# Mutations in a minibinder against a Polynucleobacter winged helix protein

The starting design was a helical minibinder of 63 residues, modelled against a winged helix DNA-binding domain-containing protein from Polynucleobacter.

Target sequence: MEIKQQQSVVATLALIRKQSAAHLPIGHSFIPYDILVTVVDSFTSEKELTVKALFATLPYSDMGLRYHFRKLVDTGWIELHAVNGDARVKQVKPTDKLSKHFELLSNSLTPLLNIPSFQHDTKITSPQP

Starting binder sequence: MSKLSKEEIVKLLKKYLPEDAKDLTDDDLYEIFINVVTGKVKDWELPPEVIKIIKEIYKKYMQ

In silico complex, binder last:
């Protein structure tokens, strides 16, 4: 991987983090960010995600996850659904609020994610005016 | 181990924690306290104000 390509990837990651903070309720910690991305990724992939599975996939303490998870539920970003009437098993889904904010985030990121491919095509012109 | 009962710890947490932390159950508040003082949760995983308050209570009443 060339140094120029590494610099472009790093700049893209920084812009993604900045845009994510503009649209999502992420603060000083990555925990709410990772929770929200995991929940939306599972939903858009049509995969069921239980609370247990969510906590098992993230590299944080149980208490750290529970604290931020509860706040995201209480402030209307994610919601819980009982599975087949079993209150012990809860699926996690994005709320309409989260889906709308994630759509805004996706719209802001689409040009950024395509920049290297699009600029490669435009750089074929030989002489510069 | 502890000079304070669970109920006394929860009362102090409810008195001093910010409003958005006070909507937790008594059991949750107690477990947060224990996890912070034992190191089972890292300081950076929780809001700094919550960590500061828990450590001040621990220092004042349990050292």
């Amino acid at each position: 991987m060339e140094i120029k390509q590494q610099q472009s990837v790093v700049a893209t990651l920084a812009l993604i983090r900045k845009q994510s903070a503009a649209h999502l309720p992420i603060g000083h910690s990555f925990i709410p960010y990772d929770i929200l991305v995991t929940v939306v990724d599972s939903f858009t992939s049509e995969k069921e995600l239980t609370v247990k599975a969510l906590f098992a996939t993230l590299p944080y303490s149980d208490m750290g996850l529970r604290y931020h998870f509860r706040k995201l539920v209480d402030t209307g970003w994610i919601e819980l659904h009982a599975v087949n009437g079993d209150a012990r098993v809860k699926q996690v889904k994005p709320t309409d609020k989260l889906s709308k904010h994630f759509e805004l985030l996706s719209n802001s990121l689409t040009p950024l994610l395509n920049i290297p491919s699009f600029q490669h095509d435009t750089k074929i012109t030989s002489p510069q005016p | 181990m502890s000079k304070l009962s669970k109920e006394e710890i929860v009362k102090l947490l409810k008195k001093y924690l910010p409003e958005d932390a006070k909507d937790l159950t008594d059991d949750d508040l107690y477990e947060i306290f224990i996890n912070v003082v034992t190191g089972k949760v890292k300081d950076w995983e929780l809001p700094p104000e919550v960590i500061k308050i828990i450590k001040e209570i621990y220092k004042k009443y349990m050292q």

The binder's third helix lay across target M63 and Y67, with binder D28 and E31 forming salt bridges to target R70 and R66. The following loop reached target I31, Y60, S61 and H68, and the start of the fourth helix met target H28. On the other flank, the second helix approached target K71 and D74.

All structures and outcomes here are in silico predictions, with binding judged by a model's score for the interface rather than measured.

## 1. E31D and E45N

Binder E31, in the third helix, lay against target M63 and paired with R66. Binder E45, in the following loop, touched target I31 and S61 and hydrogen-bonded to S61 and the backbone or side chain of its neighbours at the site, with its own backbone bonding to H68. Shortening both gave a large predicted loss, and no reliable pose emerged. The shorter side chains may have fallen short of their partners, but their effects could not be separated.

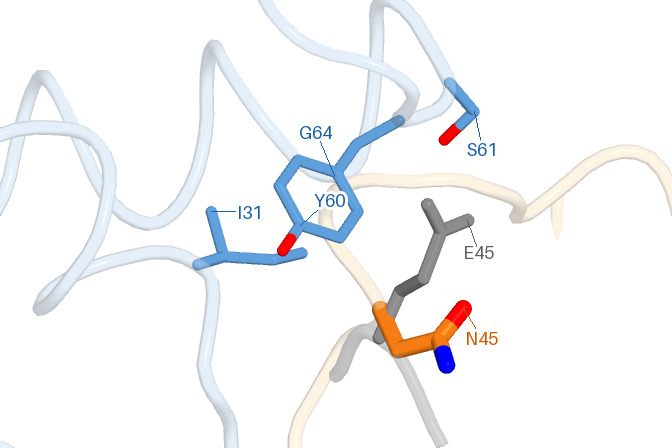
E45N overlaid on the earlier pose near target I31, Y60 and S61, with the old side chain gray, the new one orange and target residues blue. These views use one predicted model apiece and draw its polar contacts as dashes; some don't hold up in repeat predictions, and the text doesn't count them.

## 2. I32L

Binder I32, in the third helix, rested on target M63 and Y67. With leucine there, the design ranked higher, and the mutation was carried forward. L32 kept both partners, although binder E31 now lay near the like-charged target D62. Leucine branches farther from the backbone and favors helices, which may have eased the fit.

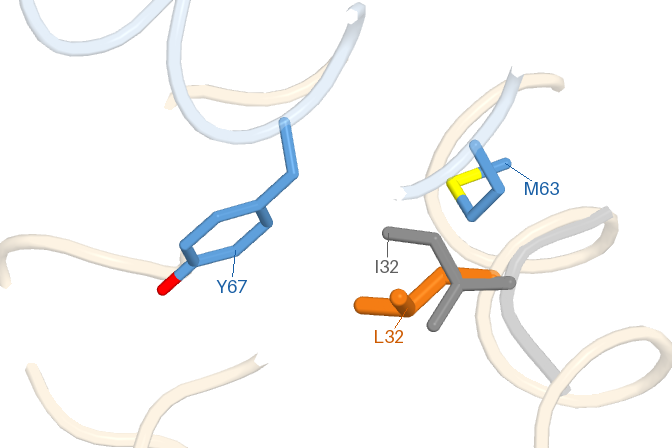
I32L beside target M63 and Y67.

## 3. V41D and E45Y

Two binder loop residues changed: V41, which had touched target M63, and E45, the hydrogen-bonding partner of target S61. The design came out far behind in the prediction and had no dependable pose. A charge beside methionine or a ring replacing the carboxylate could each have been responsible.

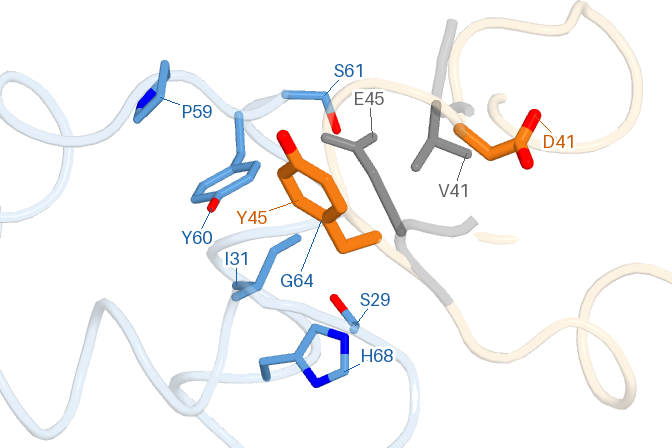
E45Y and V41D overlaid on the earlier pose near target I31, Y60, S61 and H68.

## 4. L32Y

Tyrosine replaced the binder leucine lying against target M63 and Y67. The result was far inferior by the score, and the model could not place the binder with confidence. The rigid ring was probably too bulky for this site.

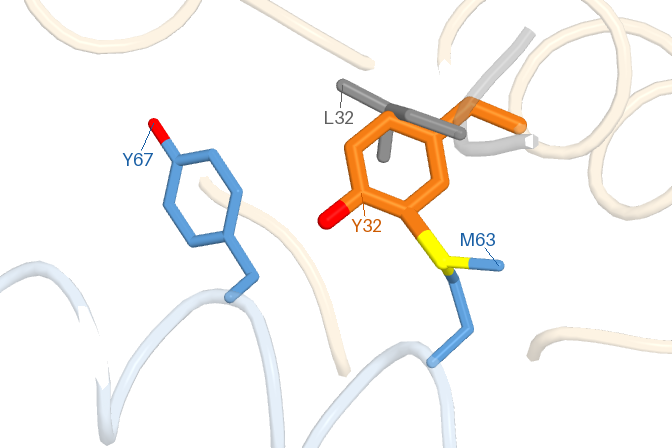
L32Y beside target M63 and Y67.

## 5. P47V

Binder P47, just before the fourth helix, lay on target Y67. Valine produced a large predicted loss and left the pose uncertain. Both residues are nonpolar, so proline's ring shape or its restraint of the backbone probably mattered.

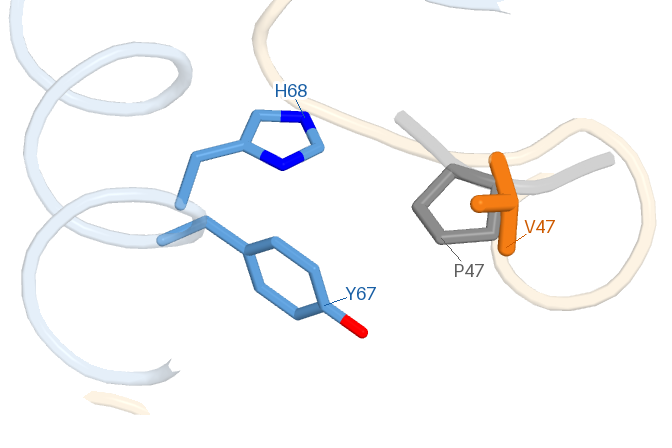
P47V overlaid on the earlier pose near target Y67 and H68.

## 6. D20P

Binder D20, in the second helix, met target K71 through packing, a salt bridge and a backbone hydrogen bond. The proline design ranked lower than the best design so far. P20 still touched K71 but lost the polar links without replacing them, and it may also have strained the helix.

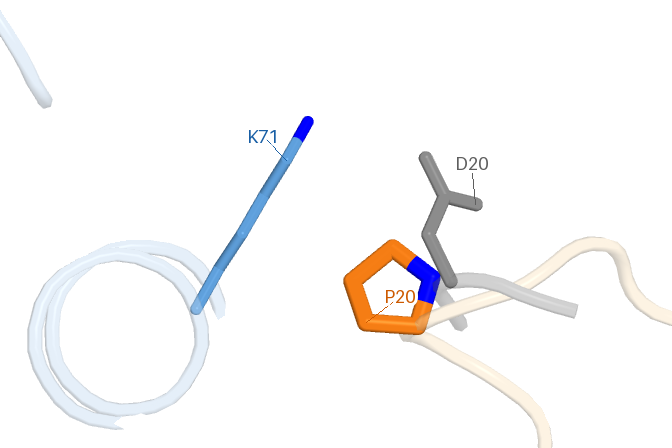
D20P beside target K71.

## 7. L32F

Phenylalanine was placed at binder position 32, where leucine contacted target M63 and Y67. It came out far behind in the prediction, without a trustworthy pose. Since it fared like tyrosine, the aromatic ring was a likelier obstacle than the hydroxyl.

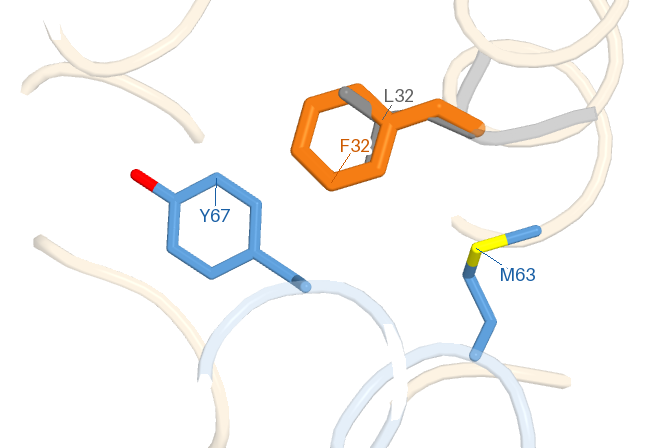
L32F beside target M63 and Y67.

## 8. E45F

Binder E45, which touched target I31 and bonded to S61 and H68, became phenylalanine. This design ranked far lower, with no settled placement. Phenylalanine has no side-chain hydrogen-bonding group, and the loss suggested that nonpolar contact could not replace glutamate's bonds to S61.

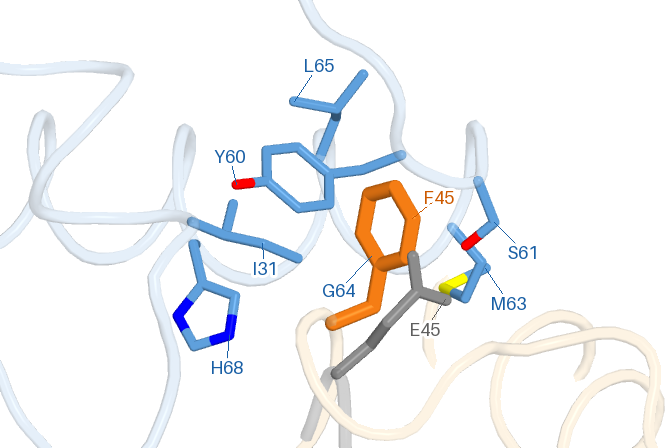
E45F overlaid on the earlier pose near target I31, Y60, S61 and H68.

## 9. L24I

Binder L24, in the loop between the second and third helices, touched target Y67. Isoleucine left the ranking about level and was not kept. I24 leaned on target R70 instead, while binder V41 gained contact with target S61 and binder E45 with target Y60. These changes apparently balanced out.

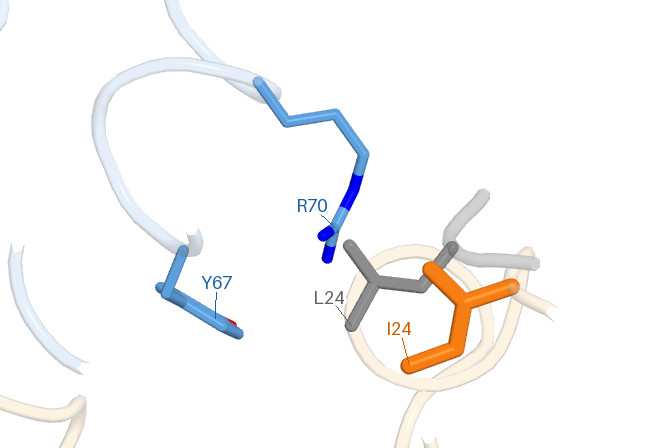
L24I beside target Y67 and R70.

## 10. W44F

The binder's loop residue W44 rested against target Y60. Changing it to phenylalanine brought a large predicted loss, and no convincing pose remained. Tryptophan's broader ring may have been needed to cover Y60 or to support the loop.

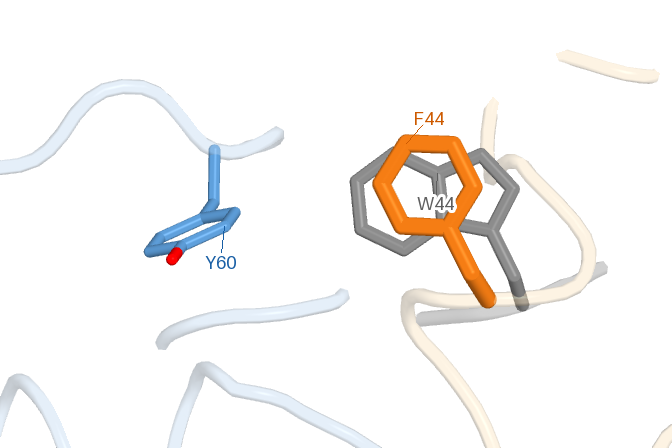
W44F overlaid on the earlier pose near target Y60.

## 11. N35Q

Binder N35, in the third helix, touched target M63 and was lengthened to glutamine. The design was roughly tied by the score, so asparagine stayed. Q35 kept the M63 contact. Binder E31 lost both its salt bridge to target R66 and its unfavorable closeness to D62, effects that may have cancelled.

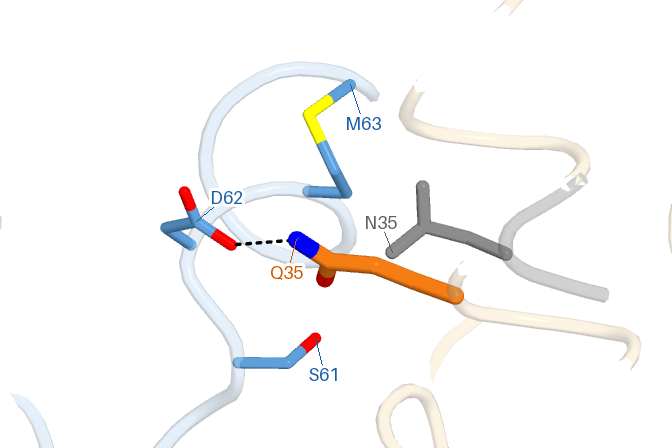
N35Q beside target S61, D62 and M63.

## 12. D20T

Threonine replaced binder D20, the salt-bridge partner of target K71. The prediction was essentially unchanged, and aspartate was retained. T20 gave up the K71 contacts but hydrogen-bonded to target Y67. Compared with proline, this suggested that another polar link could stand in for the salt bridge.

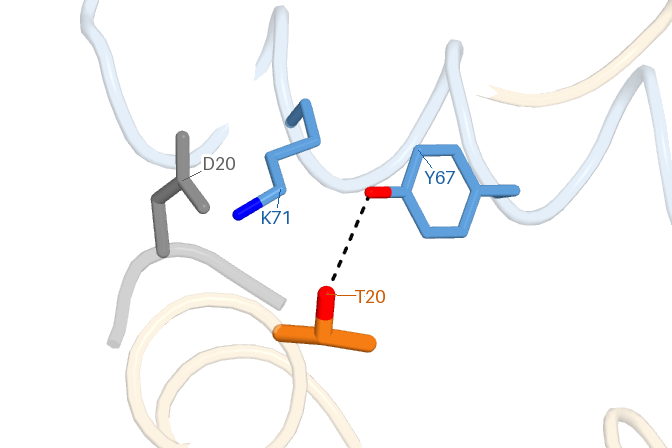
D20T near target Y67 and K71, with the old binder overlaid on the new pose.

## 13. L46V

Binder L46, a loop residue lying on target Y67, was shortened to valine. The design was inferior by the score. V46 still reached Y67, so the contacts alone did not explain the drop, though a smaller side chain may have covered the ring less well.

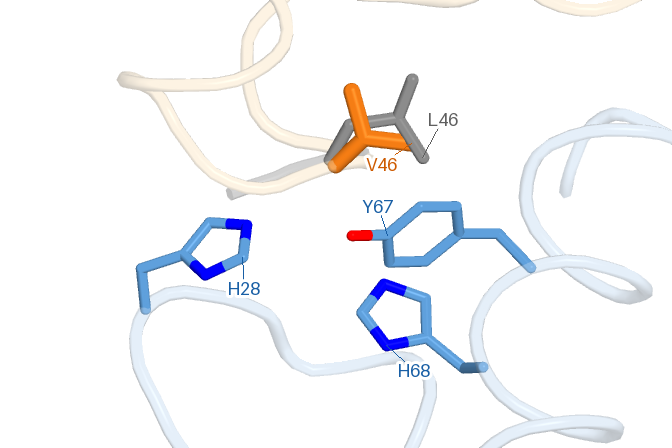
L46V beside target H28, Y67 and H68.

## 14. K40P

Binder K40, in the loop after the third helix, only grazed target S61. With proline, the design ranked far lower and its placement became unreliable. So little direct contact was at stake that distortion of the loop carrying W44 and E45 seemed the likelier cause.

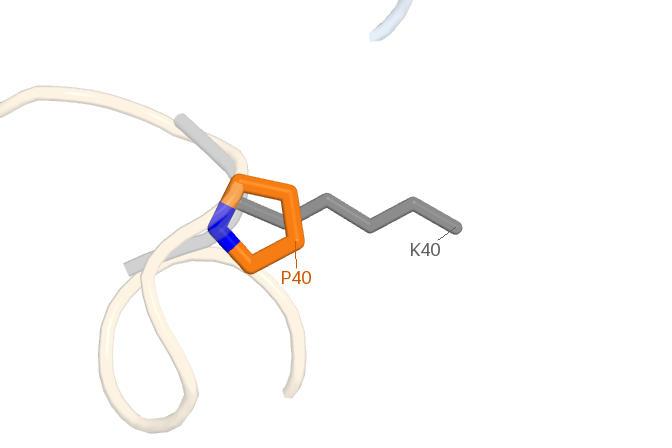
K40P overlaid on the earlier pose, with no target residue close enough to be drawn.

## 15. D23S

Binder D23, in the second helix, sat close to the like-charged target D74. The serine design came out ahead in the prediction and became the best design so far, alongside the earlier I32L. S23 touched target R70 and D74 and hydrogen-bonded to D74. Removing the repulsion probably let this edge of the binder settle against the target.

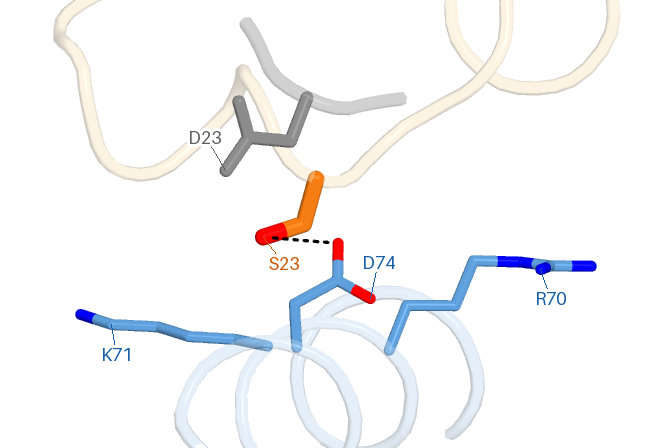
D23S beside target R70, K71 and D74.

## 16. V41L

Binder V41 made only light contact with target S61, M63 and G64 at this stage. Leucine gave a large predicted loss, even though L41 packed against M63. That contact did not explain the result, but the longer side chain may have crowded the loop.

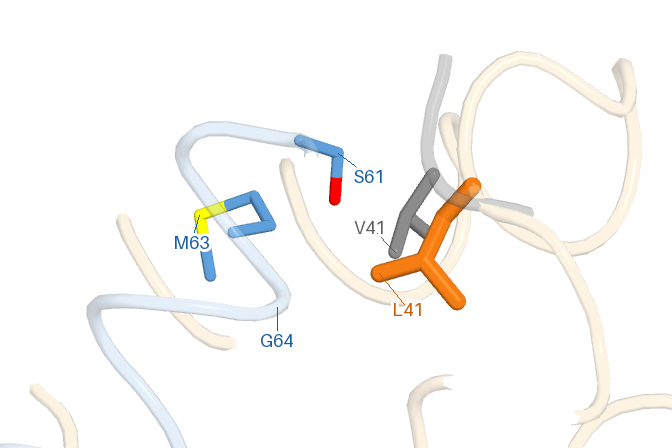
V41L beside target S61, M63 and G64.

## 17. V41I and E45R

Isoleucine replaced binder V41, which skimmed target S61, M63 and G64, and arginine replaced binder E45, which bonded to target S61 and H68. The pair ranked far lower and yielded no clear pose. This design alone could not distinguish added bulk at position 41 from charge reversal at position 45.

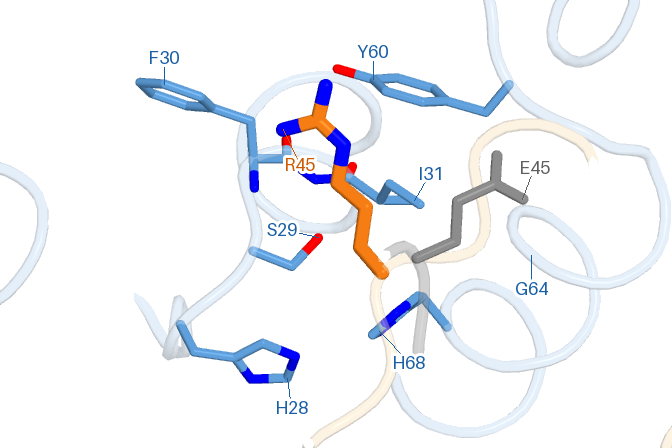
E45R overlaid on the earlier pose near target H28, I31, Y60 and H68.

## 18. E45R

Arginine was introduced alone at binder position 45, where glutamate met target I31, S61 and H68. It too was far inferior by the score, with the pose unresolved. E45R was therefore sufficient for a large predicted loss, leaving the effect of V41I unknown. Arginine is longer and donates hydrogen bonds, so it probably could not mimic the carboxylate at S61.

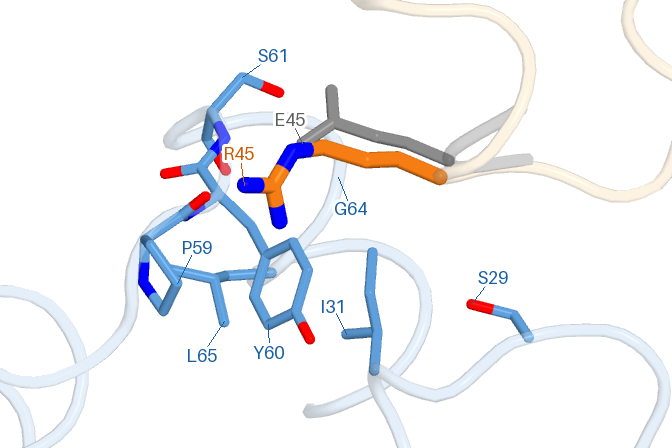
E45R overlaid on the earlier pose near target I31, Y60 and S61.

## 19. L17A and S23A

Binder L17, in a loop, had no persistent target contact, while binder S23 touched target R70 and hydrogen-bonded to D74. Changing both to alanine gave a predicted gain, and both mutations were kept. A17 still made no steady contact, and A23 lay against target K71 and D74 without the hydrogen bond. Binder D20 gained packing and a hydrogen bond with target Y67, while binder E45 lost its packing on target S61 but kept its hydrogen bonds. The second helix may have settled differently, but neither mutation could be credited separately.

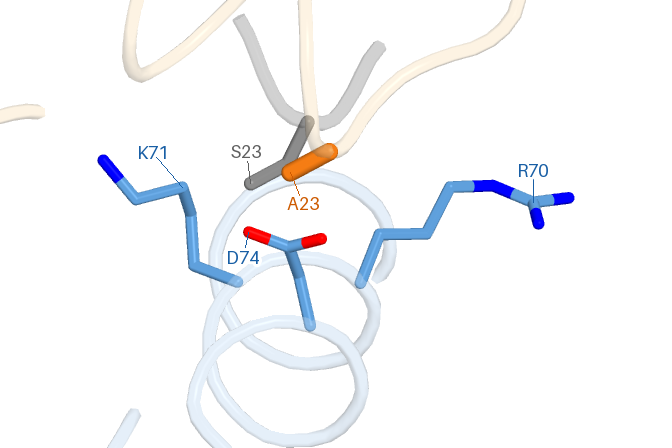
S23A beside target R70, K71 and D74.

## The final design

Design 19 was the best overall. It carried L17A, D23A and I32L relative to the start, ranked far higher, and had a confidently predicted interface.

Final binder sequence: MSKLSKEEIVKLLKKYAPEDAKALTDDDLYELFINVVTGKVKDWELPPEVIKIIKEIYKKYMQ

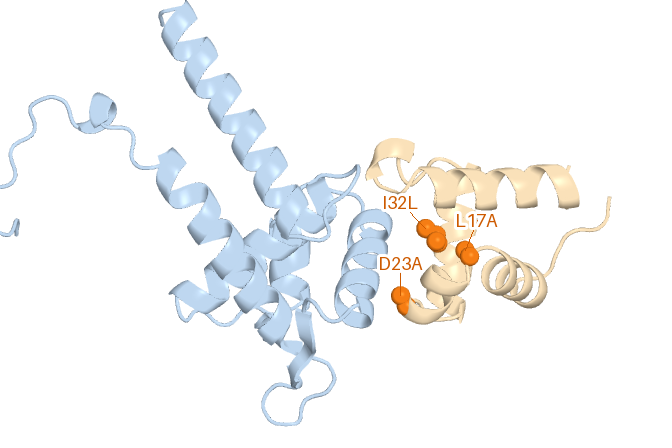
The final complex, with the target pale blue, the binder pale orange and side chains that differ from the start shown as orange spheres.

## What the predictions favor

The predictions favored nonaromatic, hydrophobic cover for target M63 and Y67. Leucine suited binder position 32 best, while both aromatic replacements ranked far lower. Binder L46 and P47 also lay on Y67, and each outranked valine.

The binder loop from position 40 to 47 tolerated none of the mutations tried. The predictions favored tryptophan at 44 against target Y60 and glutamate at 45 to hydrogen-bond with target S61. They also favored keeping valine at 41 and avoiding proline at 40.

At the charged edge, the final model retained acidic binder residues D20, D28 and E31 opposite target K71, R70 and R66, although threonine served about as well at 20 and proline did not. Binder positions 24 and 35 accepted conservative changes. Beside target D74, the predictions favored a small, uncharged residue at binder position 23 over another negative charge.